Antibody Fv changes against a Marsarchaeota winged helix protein

The target is a winged helix DNA-binding domain-containing protein from Candidatus Marsarchaeota group 2. The sequence used here may cover just one domain of it.

Target sequence: MSERVKIRLYILLTLYVYRELSFMGIYKILNGRFKLTKGRLDYHLKQLCQEGLLTYRKSFPFLDGSRVKYRITQKGIDEITEIRNMIEVHIGDFDNEH

The binder is an antibody Fv of 223 residues, starting from: VH: QVQLQESGAEVMKPGASVKISCKATGYTFTNYNMEWVKQRPGHGLEWIGEINPLLGRTYYNEKFKGKATFTADTSSNTAYMQLSSLTSEDSAVYYCARNKSGMNYWGQGTTLTVSS VL: DIELTQSPATLSVTPGDSVSLSCRASQSVQDNLHWYQQKSHESPRLLIKYASTLASGIPSRFSGSGSGTDFTLSINSVETEDFGMYFCQQTFELPFTFGGGTKLEIK

Backbone model:
Amino acid sequence: MSERVKIRLYILLTLYVYRELSFMGIYKILNGRFKLTKGRLDYHLKQLCQEGLLTYRKSFPFLDGSRVKYRITQKGIDEITEIRNMIEVHIGDFDNEH
Amino acid sequence: QVQLQESGAEVMKPGASVKISCKATGYTFTNYNMEWVKQRPGHGLEWIGEINPLLGRTYYNEKFKGKATFTADTSSNTAYMQLSSLTSEDSAVYYCARNKSGMNYWGQGTTLTVSS
Amino acid sequence: DIELTQSPATLSVTPGDSVSLSCRASQSVQDNLHWYQQKSHESPRLLIKYASTLASGIPSRFSGSGSGTDFTLSINSVETEDFGMYFCQQTFELPFTFGGGTKLEIK
Repeated sequence: MSERVKIRLYILLTLYVYRELSFMGIYKILNGRFKLTKGRLDYHLKQLCQEGLLTYRKSFPFLDGSRVKYRITQKGIDEITEIRNMIEVHIGDFDNEH
Repeated sequence: QVQLQESGAEVMKPGASVKISCKATGYTFTNYNMEWVKQRPGHGLEWIGEINPLLGRTYYNEKFKGKATFTADTSSNTAYMQLSSLTSEDSAVYYCARNKSGMNYWGQGTTLTVSS
Repeated sequence: DIELTQSPATLSVTPGDSVSLSCRASQSVQDNLHWYQQKSHESPRLLIKYASTLASGIPSRFSGSGSGTDFTLSINSVETEDFGMYFCQQTFELPFTFGGGTKLEIK
């Protein structure tokens, strides 16, 4: 699995678990696992929003766009659910053959 | 053959609490969120909230915070919604529904009547 | 909260007619818009998921279109079993919300 795919999956899983995080919240969680620049994270977040897997909103008190919170959409949850289903089927097949 | 079987109709007095169950069969219970929906004539469909049975995490529509409480029992594949401090405004049909790219399977509905 | 406005409130048609039902969102929901049918004394049934994808087991006379804020459910050649209520729902952000519904009734 490419590093790009792993980073995207971890972003989705992180927001699936935490529901809502700021840019820096996501960065701190992922930076411990991936060698990830802020620019590269920003690119992935924008792509996931464009694909409809994430959404964002501005948080109070900063209405000028200086503080953005990210959330997973139902489409993003559906994608994680499909991956989890595939993993469960694969593990089940392995166990049955032993 | 996904099935969501809700508990039977309830007639309750104001101030009481009720627990509605939703037993899931035909799929892996922990794979999908369970949604709860209220329907009253004149008010359409209202989303109450959801539970993630895998994580136990809940989200409540602000309108129902303090009114509804969700739980899930993964050993019996059953989701529960408790409604507290019942009033006549709580008289409605309540549905559970599985969320898989939309609410693709619904329970048969539980009619709650709150009367003095 | 994202408000969904359905129009018309009631649509009276003769079997065989083709119809379109409207759902408008107060802000963009992209394609995170679903359509449900509810017949009298029944649970809702998912018709269209993600604006345009037909749900499993739903006849091909149903179709959905739109994105962003304006969505349409179309029924080509209405059949007698199609009469009932139709609801749109957004799942773009929490809380999820439903439209007020459109009643499809026989003329």

The site is mostly helical. One target helix presents Q74, K75, D78, T81, R84, N85 and E88, a long run of polar and charged side chains. Another supplies Y16 and V17, with R19 in the loop just beyond, and the stretch from C49 to T55 lies nearby. Binder residues carry HC for the heavy chain or LC for the light chain, and residues without a prefix belong to the target. Numbering is sequential along each chain and follows no antibody scheme.

In the starting model, CDR-H1 lies against T81, R84, N85 and E88, while CDR-H2 covers Y16, V17 and R19. CDR-H3 and the light chain share Q74, K75 and D78. All structures and outcomes here come from computation, and no affinity has been measured. Each mutant is made from the best design so far, called the parent, and is compared with it.

The first mutant, LC N32→Y, scores far below the parent. The asparagine in CDR-L1 only grazes K75, and with tyrosine in its place the complex cannot be modelled reliably. A lightly engaged residue does not necessarily have free space around it, and the aromatic ring may be too bulky here. The starting design remains the parent.

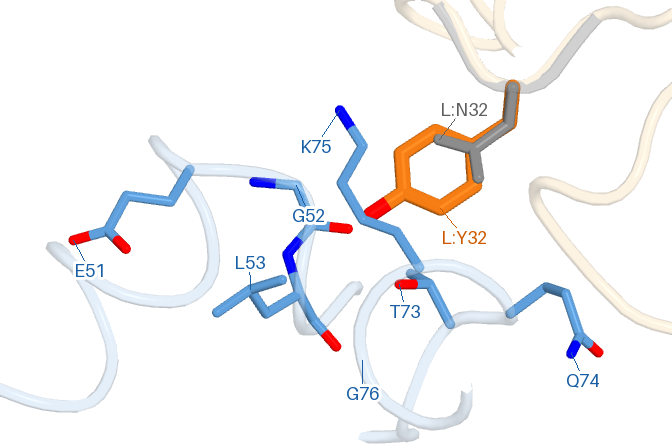
LC N32→Y is laid onto the parent's pose near target G52, Q74 and K75, with the old side chain gray, the new one orange and target residues blue. Dashes in these pictures mark polar contacts in a single prediction; the description keeps to bonds found in a majority of the models.

HC R57→L is predicted to bind much more weakly and is dropped. The CDR-H2 arginine hydrogen-bonds to the backbone of Y16 and V17 and rests against R19, despite their shared positive charge. Leucine removes that repulsion, but its side chain cannot donate hydrogen bonds, and the mutant finds no dependable placement. The backbone bonds seem to be worth more than the like charge costs.

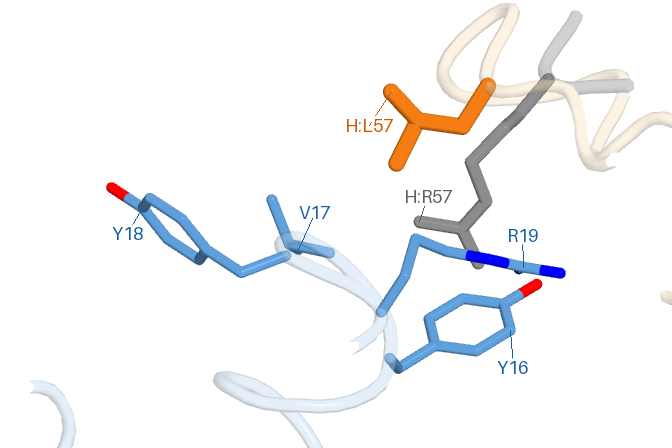
HC R57→L is shown with target Y16, V17, Y18 and R19.

HC Y59→D comes out ahead in the prediction. Where the CDR-H2 tyrosine lies against R19, the aspartate forms a salt bridge with it. A carboxylate complements the target arginine, and it may also ease the repulsion between R19 and HC R57 without sacrificing that side chain. This mutant becomes the parent.

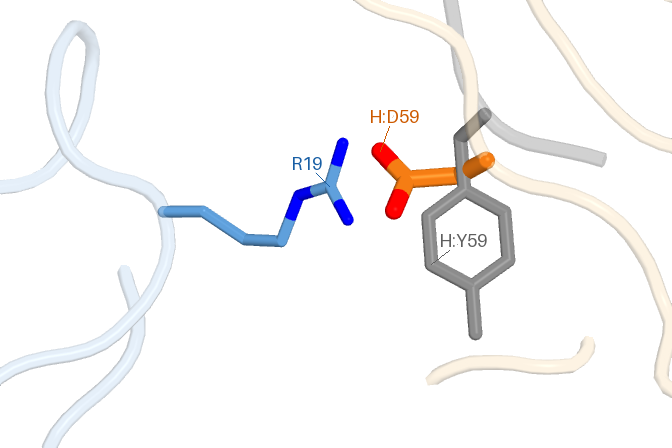
HC Y59→D is shown beside target R19.

HC T30→D scores about level with the parent. The CDR-H1 threonine, whose backbone bonds to R84 in the starting model, only brushes that residue in the current parent. The aspartate makes no lasting contact with the target, so having an arginine in the neighbourhood is not enough to produce a salt bridge. Threonine stays.

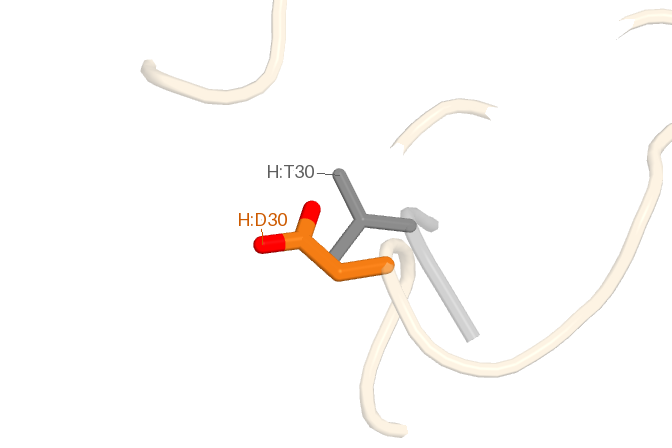
HC T30→D is shown with no target residue close enough to be drawn.

HC Y32→F + LC D31→K underperforms badly in silico. In the parent, the tyrosine sits against T81 and hydrogen-bonds to N85, and the aspartate makes a salt bridge with K75. Phenylalanine keeps the ring but loses the hydroxyl, while lysine brings a positive charge toward another lysine. The model settles on no convincing arrangement, and either change or both could be responsible. Neither is kept.

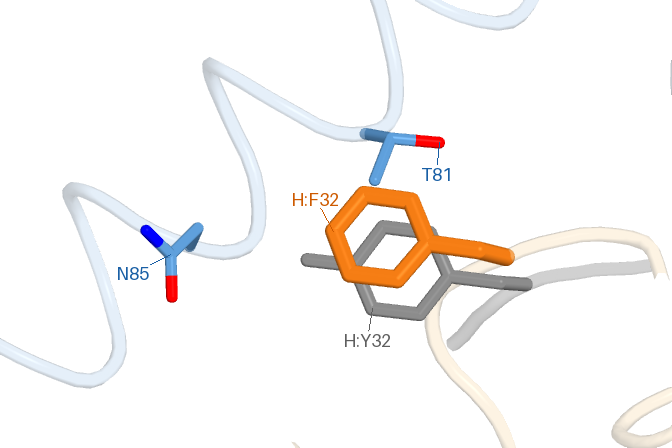
HC Y32→F is shown with target T81 and N85.

HC L54→T + HC L55→I is predicted to diminish binding. HC L54 makes glancing contact with Y16 and R84, and threonine retains only the touch on R84. HC L55 rests on Y16, whereas isoleucine merely skims V17. Elsewhere, LC Y50 gains a hydrogen bond to the K75 backbone and LC F92 settles against T55, without making up the difference. The β-branched replacements probably reach the Y16 ring less well, though their separate effects are unknown. Both leucines stay.

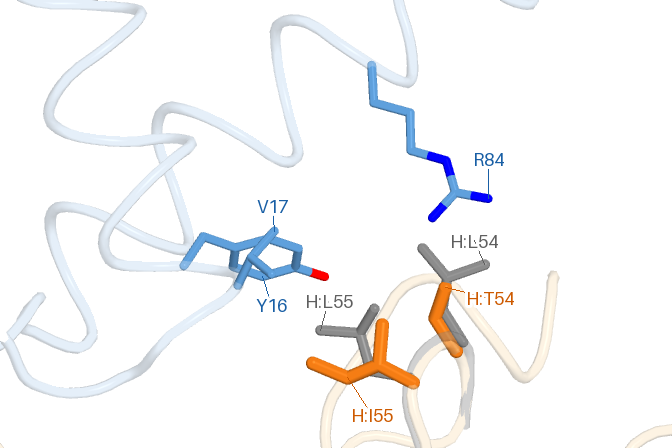
HC L54→T + HC L55→I is shown with target Y16, V17 and R84.

LC L94→K falls far behind in the prediction and is discarded. The CDR-L3 leucine has only marginal contact with R71, the lysine holds no steady contact, and HC N99 loses its packing against Q74. A positive charge near R71 could shift the binder enough to disturb CDR-H3, but the local contacts alone do not explain so large a loss.

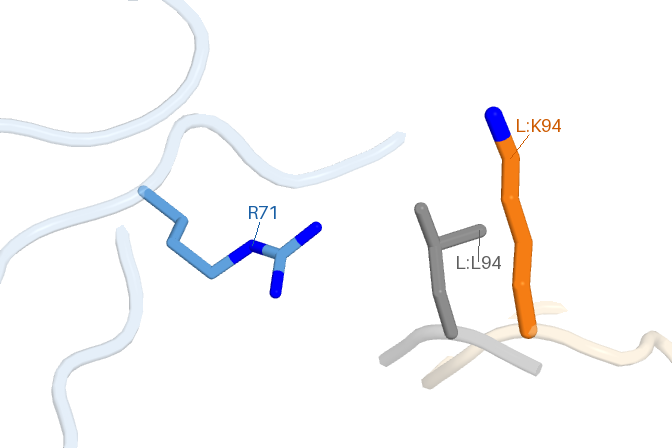
LC L94→K is shown near target R71.

LC Q30→N scores below the parent. The CDR-L1 glutamine hydrogen-bonds to the backbone of G52. Asparagine, one methylene shorter, bonds to the backbone of Q50 instead and lies against G52. LC N32 picks up a bond to the G52 backbone, LC Y50 bonds to the K75 backbone, and LC F92 meets T55. Given these gains, the contacts offer no clear reason for the decline, although the longer amide may suit the loop's geometry better. Glutamine is retained.

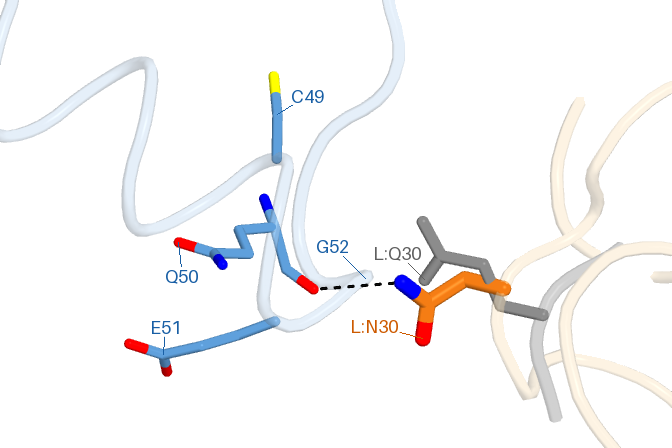
LC Q30→N is shown with target C49, Q50, E51 and G52.

With HC N99→H, the Fv is predicted to bind far more weakly. The CDR-H3 asparagine both hydrogen-bonds to Q74 and fits closely against it, and the histidine mutant gives no trustworthy pose. Histidine can also form hydrogen bonds, so the likely difficulty is the size of its ring or the position of its polar atoms. The parent is unchanged.

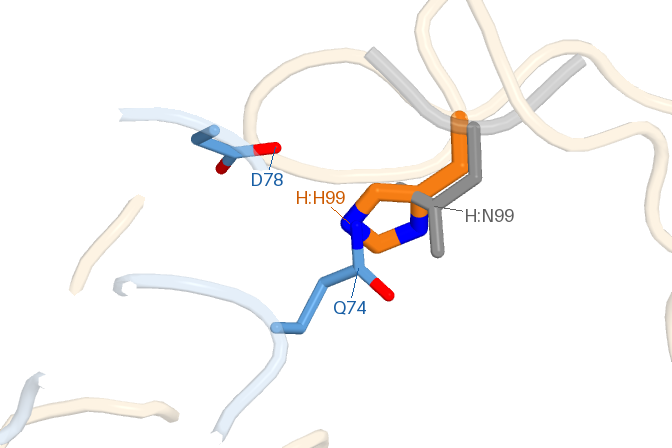
HC N99→H is shown with target Q74 and D78.

HC N99→L + LC T91→L comes out far behind in the prediction. Both original residues lie against Q74, the threonine from CDR-L3, and the asparagine adds its hydrogen bond. With the leucines, the binder's position is too uncertain to read contacts from. They may crowd Q74 and leave its amide without a polar partner, though the loss cannot be assigned to either alone. The pair is set aside.

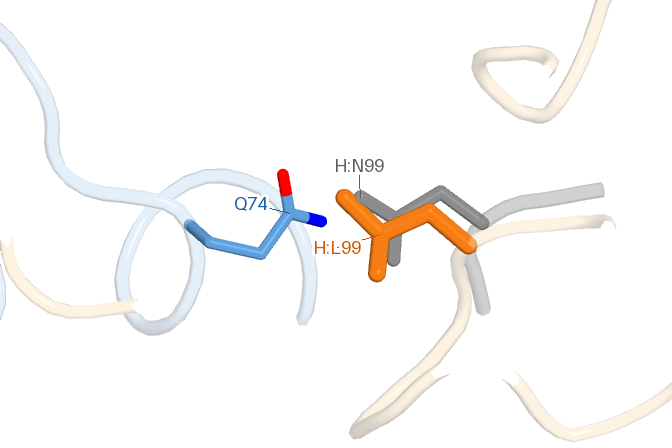
HC N99→L is shown beside target Q74.

LC N32→Q is predicted to boost binding. Asparagine scarcely reaches K75, but glutamine lies against it and hydrogen-bonds to the G52 backbone. The extra methylene appears to provide reach while keeping the side chain slim and flexible, unlike the tyrosine tried earlier. This mutant, which also carries HC Y59→D, is the new parent.

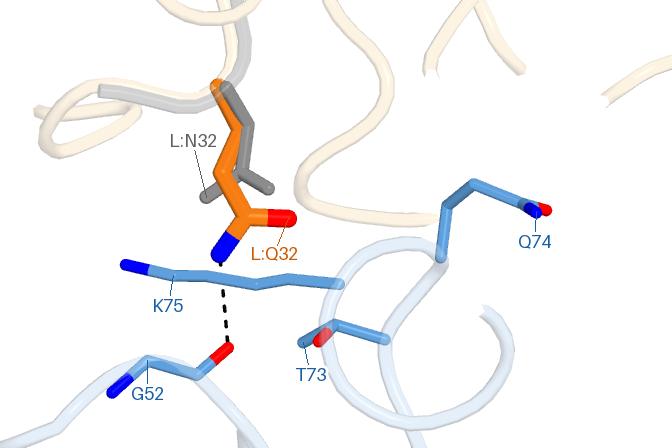
LC N32→Q is shown with target G52, T73, Q74 and K75.

LC Q32→Y + LC E93→H scores far below the parent and is not kept. It replaces the glutamine that engages G52 and K75, along with a CDR-L3 glutamate that lightly touches T55, and no reliable complex emerges. Tyrosine at LC position 32 is already unfavorable by itself in the starting design, making it the likelier cause. The effect of the histidine is unresolved.

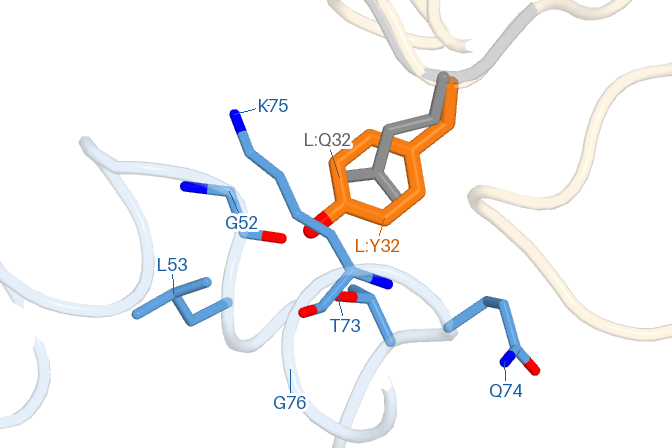
LC Q32→Y is overlaid on the parent's pose among target G52, L53, Q74 and K75.

LC D31→E + LC Q32→Y is predicted to diminish binding sharply. Glutamate preserves the charge that pairs with K75, on a longer side chain, while tyrosine again replaces the amide bonded to G52. The model cannot place this Fv with confidence. Suspicion falls on the tyrosine once more, so little can be concluded about glutamate. The parent stands.

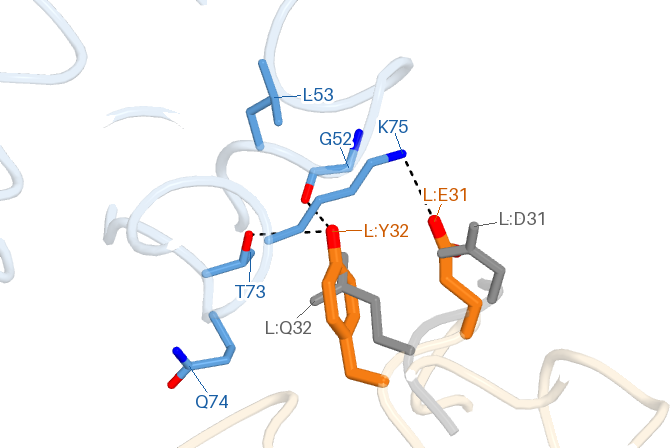
LC D31→E + LC Q32→Y is shown with target G52, T73, Q74 and K75.

LC D31→Q leaves predicted binding essentially unchanged. The aspartate's salt bridge with K75 disappears, and glutamine forms no persistent contact in its place. The bridge therefore seems to contribute little in this parent, perhaps because pairing the charges only just repays the cost of taking them out of water. With nothing gained, aspartate stays.

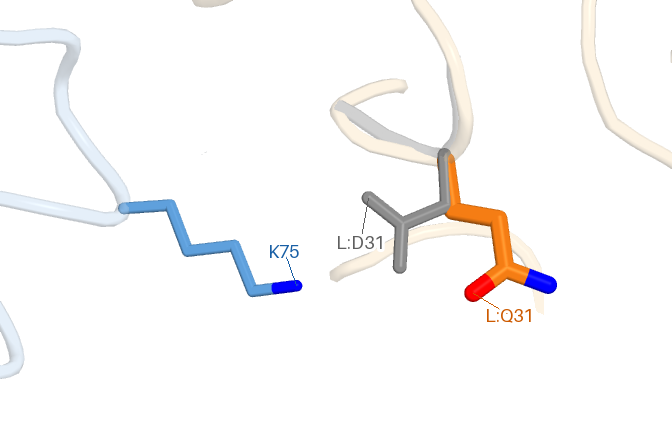
LC D31→Q is shown near target K75.

LC Y50→Q underperforms by a wide margin in silico. The CDR-L2 tyrosine lies along K75 and hydrogen-bonds to D78, whereas glutamine only grazes D78. LC Q32 also loses its bond to the G52 backbone, and new packing of HC D59 against R19 does not compensate. The ring probably offers the lysine a broad surface while holding the hydroxyl toward D78, a combination that a flexible amide cannot reproduce. Tyrosine is retained.

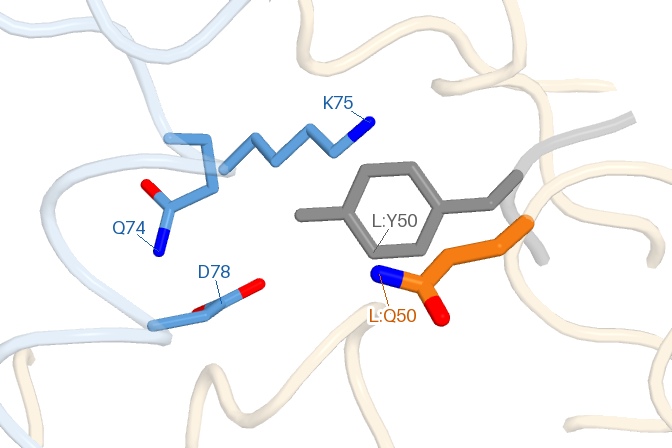
LC Y50→Q is shown with target Q74, K75 and D78.

LC Q32→W is predicted to bind much more weakly and is discarded. The glutamine's contacts with G52 and K75 give way to a complex with no well-defined pose. Together with the tyrosine mutants, this suggests that the space beside G52 admits a narrow amide but not a large aromatic ring.

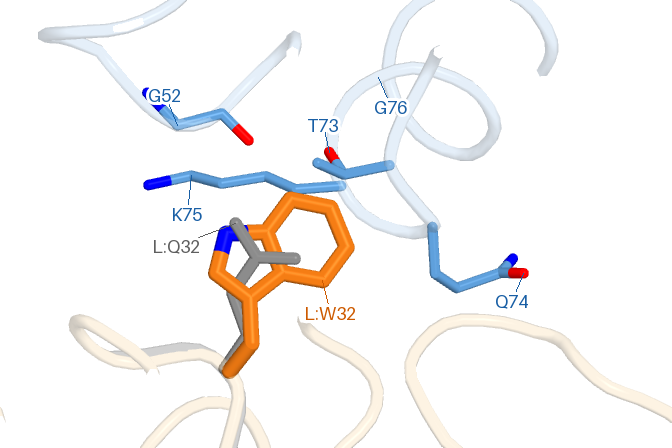
LC Q32→W is laid onto the parent's pose near target G52, T73, Q74, K75 and G76.

HC R57→K comes out behind in the prediction. Lysine keeps the positive charge and leans on V17, but it loses the bonds to the Y16 and V17 backbone and the contact with R19. Since both lysine and leucine fall short, the useful feature is probably arginine's flat guanidinium group, which can donate hydrogen bonds to neighbouring carbonyls at once. Arginine stays.

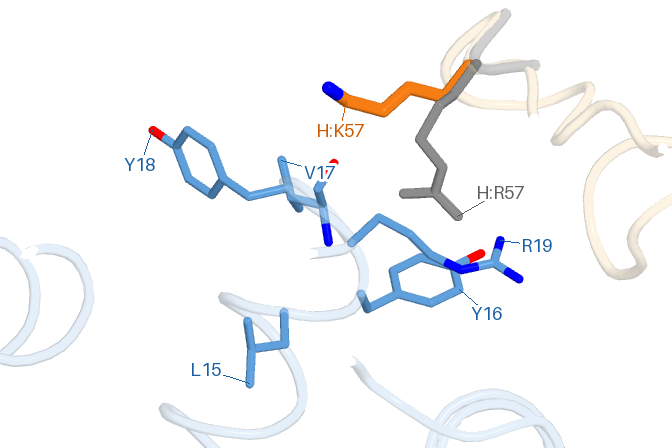
HC R57→K is shown with target L15, Y16, V17, Y18 and R19.

HC N31→Y + HC K100→F outperforms the parent in silico. In the parent, the CDR-H1 asparagine hydrogen-bonds to R84 and the CDR-H3 lysine hardly meets D78. The new tyrosine lies against R84 and E88 and hydrogen-bonds to E88, while the phenylalanine spreads across D78, T81 and E82. Even a highly charged helix exposes carbon atoms along its side chains, and the rings plausibly benefit from covering them. Neither change is tested alone, so the gain belongs to the pair, and both are carried forward.

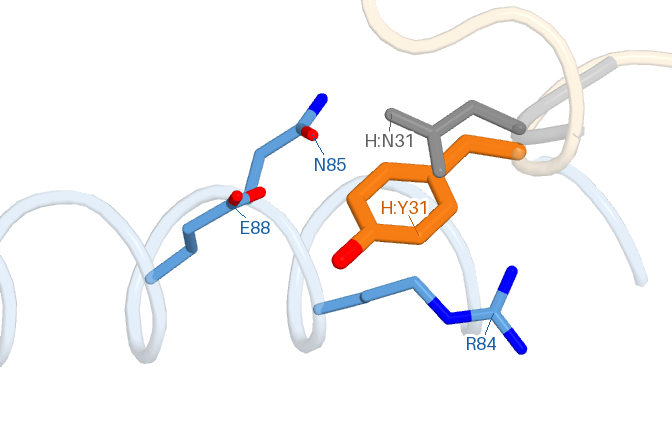
HC N31→Y is shown with target R84, N85 and E88.

The best design overall is HC N31→Y + HC Y59→D + HC K100→F + LC N32→Q. It is predicted to bind much more tightly than the starting Fv, and its interface is modelled with moderate confidence.

Final sequence: VH: QVQLQESGAEVMKPGASVKISCKATGYTFTYYNMEWVKQRPGHGLEWIGEINPLLGRTDYNEKFKGKATFTADTSSNTAYMQLSSLTSEDSAVYYCARNFSGMNYWGQGTTLTVSS VL: DIELTQSPATLSVTPGDSVSLSCRASQSVQDQLHWYQQKSHESPRLLIKYASTLASGIPSRFSGSGSGTDFTLSINSVETEDFGMYFCQQTFELPFTFGGGTKLEIK

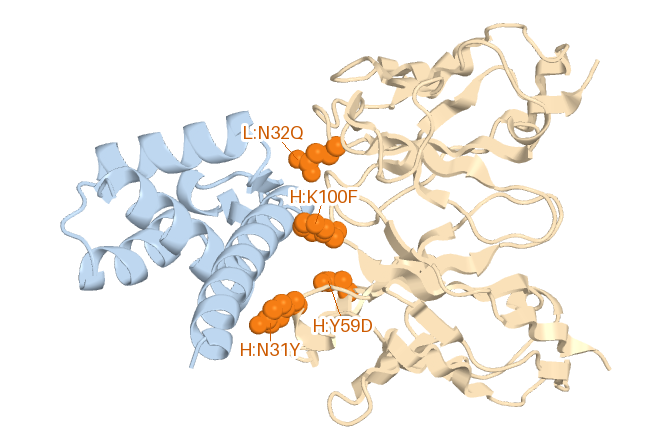
The whole final complex is shown with the target pale blue, the binder pale orange and the side chains that differ from the start as orange spheres.

Along the helix from Q74 to E88, the predictions favor compact polar residues at Q74 and aromatic rings farther along. HC N99 and LC T91 fit against Q74, LC Y50 engages both K75 and D78, and HC S101 hydrogen-bonds to D78, although that serine is never varied. HC F100 and HC Y31, favored as a pair, join HC Y32 in covering the helix from D78 to E88.

At Y16, V17 and R19, the preferred arrangement is an arginine at HC 57 to bond to the backbone, an aspartate at HC 59 to pair with R19, and leucines kept at HC 54 and HC 55, the latter against Y16. Near G52, the predictions favor glutamines at LC 30 and LC 32, whose long, slim amides reach the target backbone. The salt bridge from LC D31 appears dispensable.

The predictions argue against large aromatics at LC 32, bulkier residues around Q74, lysine at LC 94, and the combination HC Y32→F + LC D31→K. They also disfavor giving up HC R57 or LC Y50. In these models, the target is generally best served by side chains that both lie against its surface and offer a well-placed hydrogen bond.